User: The target is a tetratricopeptide repeat protein from Glycomyces: MRYENITDDQIAAFIDSDARPRQIPEETRRLRDAEEMLALKDPLGALQFLAPLLRDHPDHPDVMLVAARAYFKSAQLNRALELTEKMVEANPADFYARLLLGRTLQRMGRAEEARGHLRMVNEIAE

The starting binder is a nanobody: EVQLVESGGGLVQPGGSLRLSCAASGFSINVYDMSWVRQAPGKGLEWIGRIDNDGSTNYNPSLESLVTISRDNSKNTLYLQMNSLRAEDTATYYCARELQSFSNPPGTLMYWGQGTTVTVSS

Where do they meet?

Model: Structures and binding effects alike are computed with a model, not measured. Numbering runs sequentially along each chain. The binder's CDR1 lies against target D62 and A93 to Y96, while CDR3 covers the target's helical surface from E27 to E35 and the stretch around H60. The framework reaches target I6, F14 and I15.

User: Binder E98 grazes target M1, and the backbone of binder P106 hydrogen-bonds to target Q10. Does the mutant with E98S and P106H bind more tightly or more loosely than the start?

Model: More loosely, by prediction. No reliable pose emerges, and neither replacement can be blamed alone.

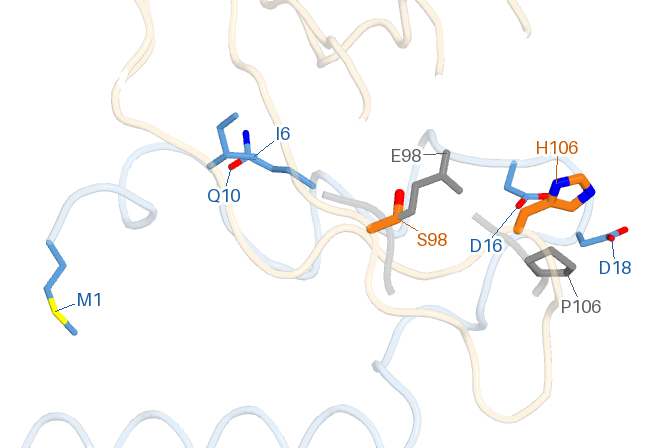
E98S and P106H near target M1 and Q10, with old side chains gray, new ones orange and target residues blue. Throughout, dashed lines are the polar contacts of just the one model drawn; the description keeps to bonds found in a majority of the models.

User: Binder F102 nestles among target E27, L31, H57, H60 and V63. Does F102Y make the association less stable?

Model: Yes, far less stable in the model. Its placement is uncertain, but this pocket may not accommodate an added hydroxyl.

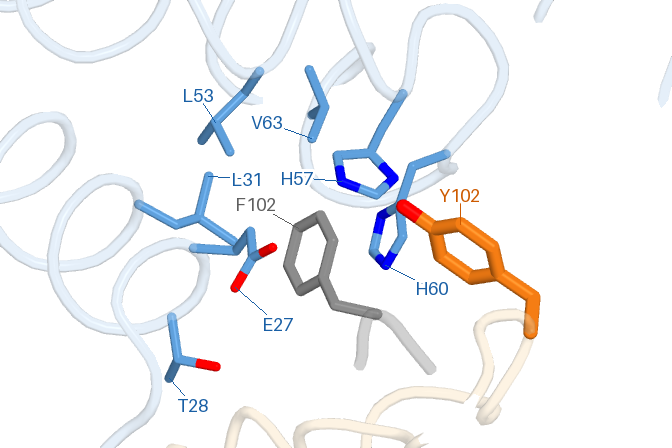
F102Y, laid onto the earlier pose, among target E27, L31, H57, H60 and V63.

User: Binder Y32 rests against target D62. Is Y32F affinity-enhancing, affinity-reducing or neutral?

Model: It is predicted to enhance affinity and becomes the current lead. The binder shifts, with F32 touching target P61, D62 and L65, while binder S74 leaves target E126. Without its hydroxyl, the ring probably suits the nonpolar proline and leucine better.

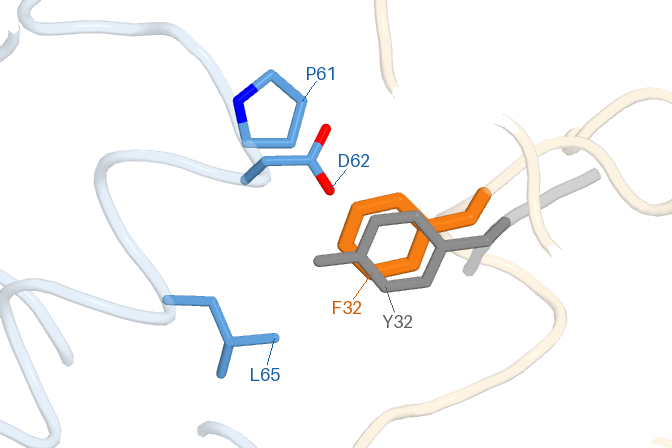
Y32F beside target P61, D62 and L65.

User: Binder S28 hydrogen-bonds to target D94 and the backbone of F95 and Y96. Does S28N improve or worsen binding?

Model: It greatly worsens predicted binding. No dependable pose explains why, though asparagine's geometry may fit this loop edge poorly.

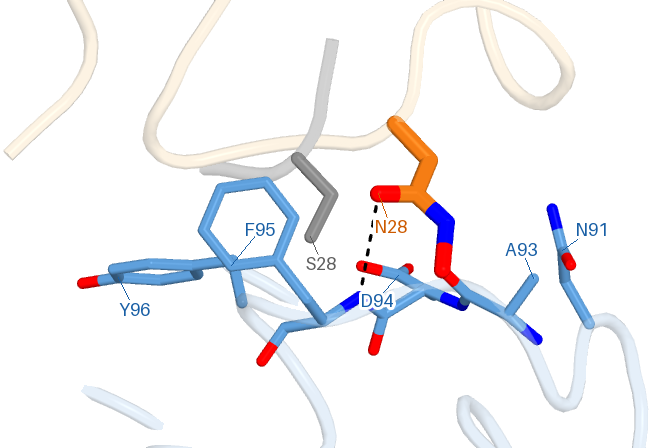
S28N near target D94, F95 and Y96.

User: Binder T108 only brushes target I15. Does T108I lose or gain affinity relative to the current lead?

Model: It gains computed affinity and is carried forward. In an adjusted pose, I108 meets target T28, while binder W47 loses contact with target F14. The larger nonpolar side chain plausibly covers the target threonine's methyl group.

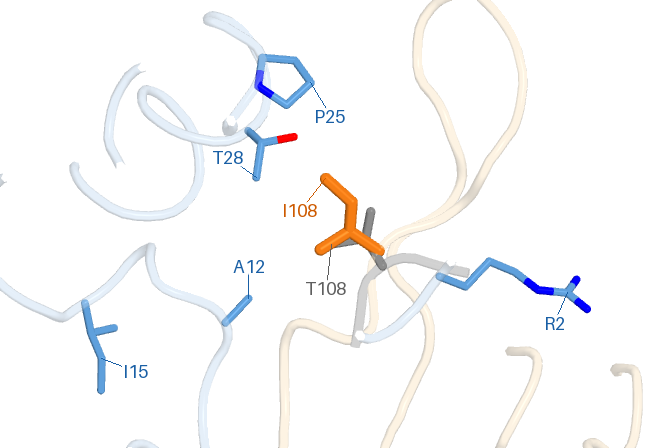
T108I with target I15, P25 and T28.

User: Binder F27 lightly touches target L65, F95 and Y96. With F27L, does the binder become less sticky?

Model: Yes, it is expected to be much less sticky, and its pose is unresolved. Such faint contacts don't explain the loss; the ring may instead support the shape of CDR1.

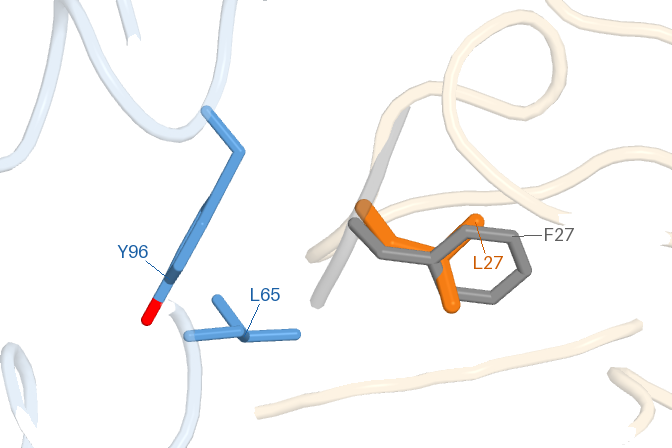
F27L near target L65 and Y96.

User: Binder L99 sits against target T28, L31 and D62. Does L99F bind more tightly or more loosely than the current lead?

Model: Far more loosely, the model predicts. F99 adds target H60 to those contacts, but the binder moves, and its Q100 loses both its contact with target P61 and its backbone hydrogen bond to D62. The bulkier ring seems to displace its neighbor.

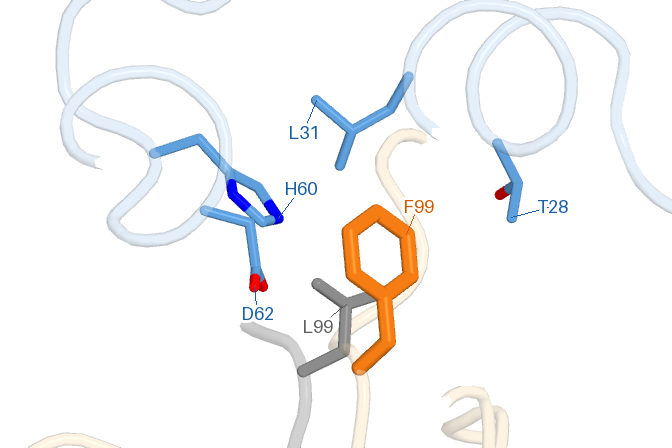
L99F among target T28, L31, H60 and D62.

User: Binder Q100 touches target H60 and P61, and its backbone hydrogen-bonds to H60 and D62. Does Q100L destabilize the association?

Model: Yes, predicted stability falls sharply. Both backbone bonds survive a change in pose, but L100 no longer lies against target H60. Glutamine's longer, polar side chain may suit that histidine better.

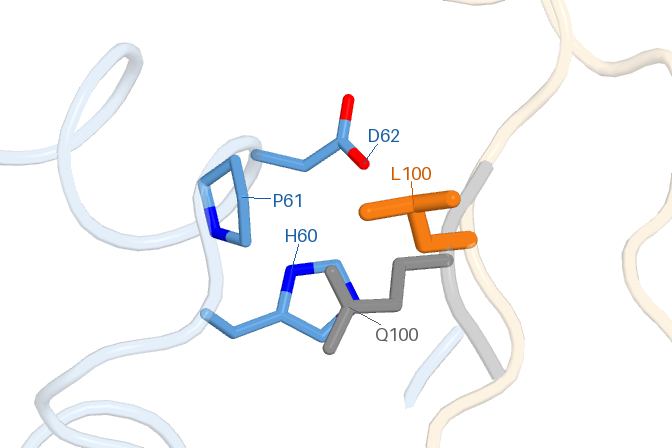
Q100L beside target H60, P61 and D62.

User: How would you classify S28Q, which replaces the serine bonded to target D94, F95 and Y96?

Model: About neutral for predicted affinity, so the current lead stays. Q28 still touches target D94 and F95 but makes no hydrogen bonds. Those bonds therefore look dispensable, and glutamine's flexibility may allow a fit that asparagine cannot reach.

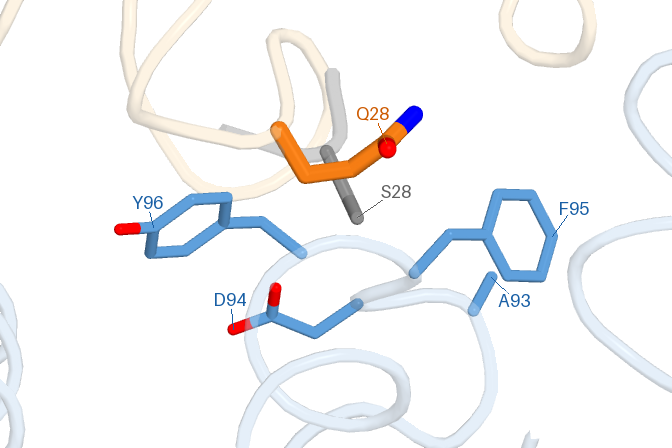
S28Q near target D94, F95 and Y96.

User: Binder I108 contacts target T28. Does I108F improve or worsen binding?

Model: Neither; it looks neutral in the model, and I108 stays. In a shifted pose, F108 reaches target I11 and A12 as well as T28, and binder L45, L109 and Y111 pick up target Q10, I15 and Y3, respectively. Extra contacts need not mean a better interface.

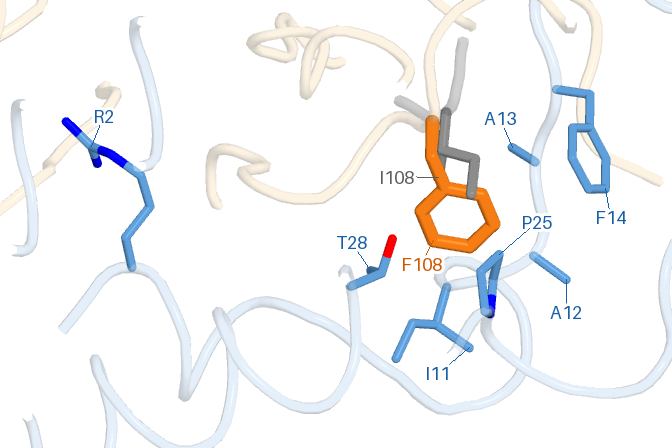
I108F with target I11, A12 and T28.

User: Binder F102 now lies among target E27, L53, H57, H60 and V63. Does F102I lose or gain affinity?

Model: It loses a great deal of predicted affinity. The binder repositions, and I102 keeps only target E27 and H60. A shorter, branched side chain probably leaves the pocket underfilled.

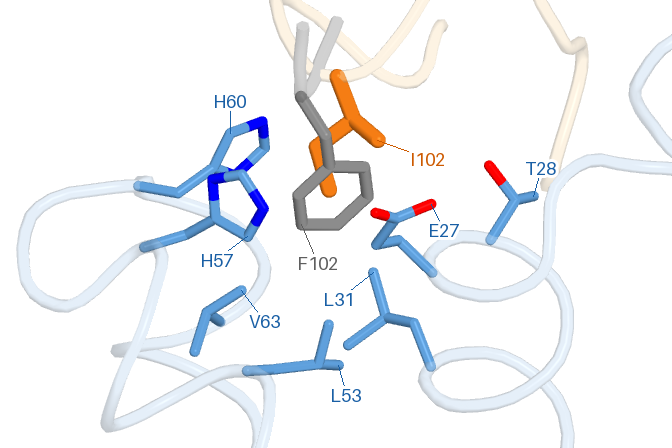
F102I among target E27, L53, H57, H60 and V63.

User: Binder L109 skims target I6 and A12. Does L109V make the binder less sticky?

Model: Yes, less sticky by prediction. The pose changes, and V109 meets target Y3, N5 and T28. These contacts don't account for the decline.

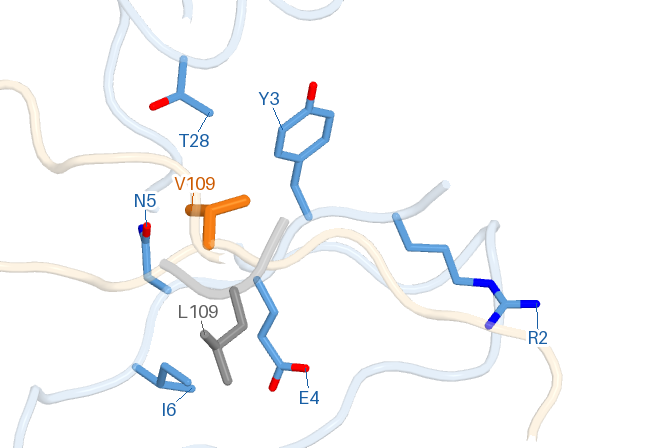
L109V near target Y3, N5, I6 and T28.

User: Binder R97 forms a salt bridge with target D62, and binder F102 occupies the pocket by target H57. With R97K and F102L together, is binding tighter or looser?

Model: Looser, as modelled. K97 keeps the bridge, while L102 retains target E27, H57 and H60 but loses L53 and V63. A shift also brings binder V37, L45 and W47 onto target F14. Poorer pocket filling is a plausible cause, though the replacements aren't separated.

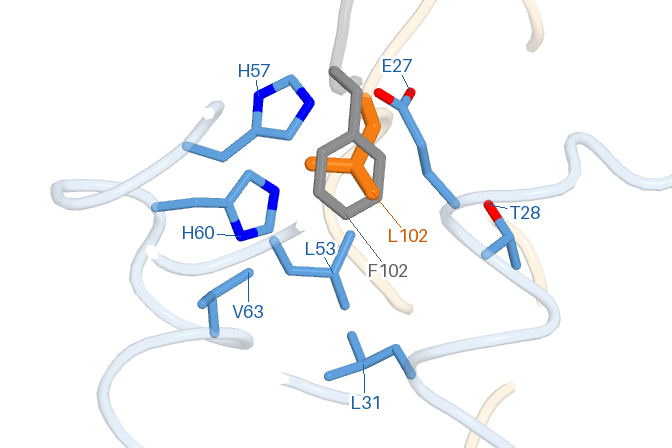
F102L among target E27, L53, H57, H60 and V63.

User: Binder P105 has no consistent target contact, and binder G107 just reaches target R2. Do P105S and G107I make the association less stable?

Model: No, it is predicted to become more stable, and both join the current lead. The pose shifts, yet S105 finds no lasting partner and I107 only grazes target F14. The pair may reshape CDR3, but the contacts don't explain the gain, and neither earns the credit alone.

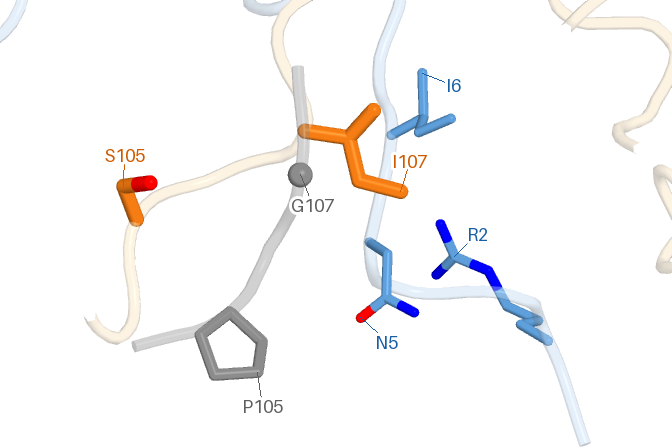
P105S and G107I with target R2, N5 and I6.

User: Binder F27 brushes target L65, F95 and Y96, and binder S28 bonds to target D94 through Y96. Does F27D with S28K improve or worsen binding?

Model: It severely worsens computed binding. D27 touches target Y96 and K28 meets target F95 and A125, but the serine's hydrogen bonds vanish, and a shift pulls binder F32 off target P61, D62 and L65. The new charges may together disturb how CDR1 sits on this partly nonpolar surface.

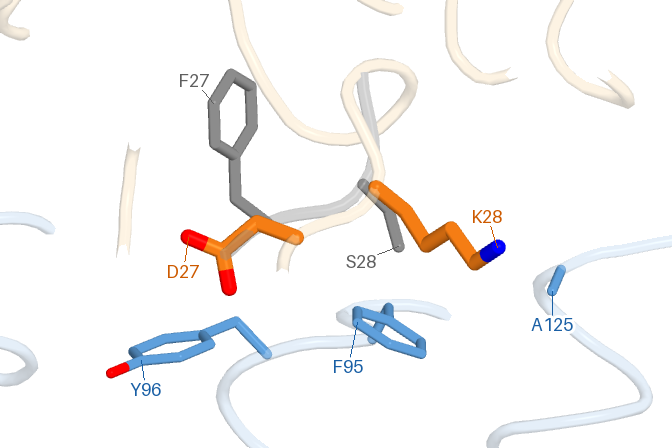
F27D and S28K near target F95, Y96 and A125, with the old binder laid onto the new pose.

User: Binder M110 lies against target L31 and R32. Does M110N lose or gain affinity?

Model: It is expected to lose affinity. N110 hydrogen-bonds to target R32 but gives up L31, while binder N30 gains a bond to the backbone of target A93. The polar gains apparently don't repay the lost hydrophobic contact.

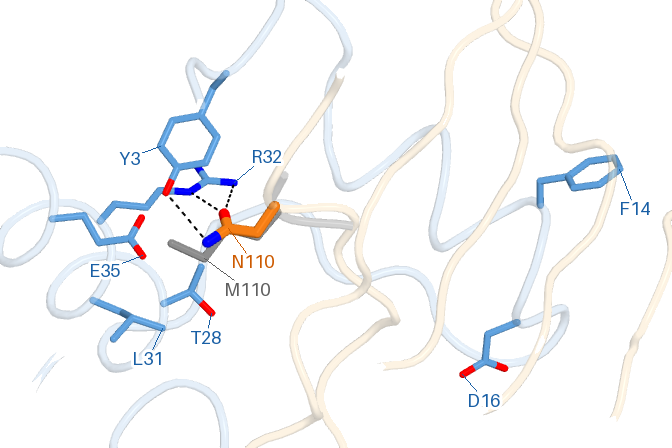
M110N beside target L31, R32 and E35.

User: Which design comes out best overall?

Model: The one carrying Y32F, P105S, G107I and T108I, predicted to bind far better than the start: EVQLVESGGGLVQPGGSLRLSCAASGFSINVFDMSWVRQAPGKGLEWIGRIDNDGSTNYNPSLESLVTISRDNSKNTLYLQMNSLRAEDTATYYCARELQSFSNSPIILMYWGQGTTVTVSS

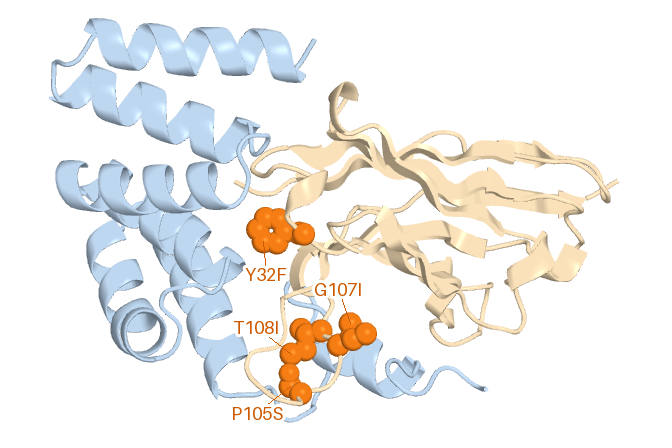
The whole final complex, with the target pale blue, the binder pale orange and side chains that differ from the start as orange spheres.

User: What does this target want from a binder?

Model: The predictions favor a close fit around target H60 to L65. That means phenylalanine at binder 32 and 102, leucine at 99, glutamine at 100 and a positive charge at 97 facing target D62. Along the target helix, they favor isoleucine or phenylalanine at binder 108 against target T28, and methionine at 110 against target L31, with binder Y111 bonding to target E35. Serine or glutamine suits binder 28 beside target D94 and F95. Binder F27, L109 and the S105 and I107 pair are preferred despite little direct contact.

They disfavor ring hydroxyls at binder 32 and 102, smaller aliphatic side chains at 102, extra bulk at 99, leucine at 27 or 100, asparagine at 28 or 110, and the charged pair at 27 and 28.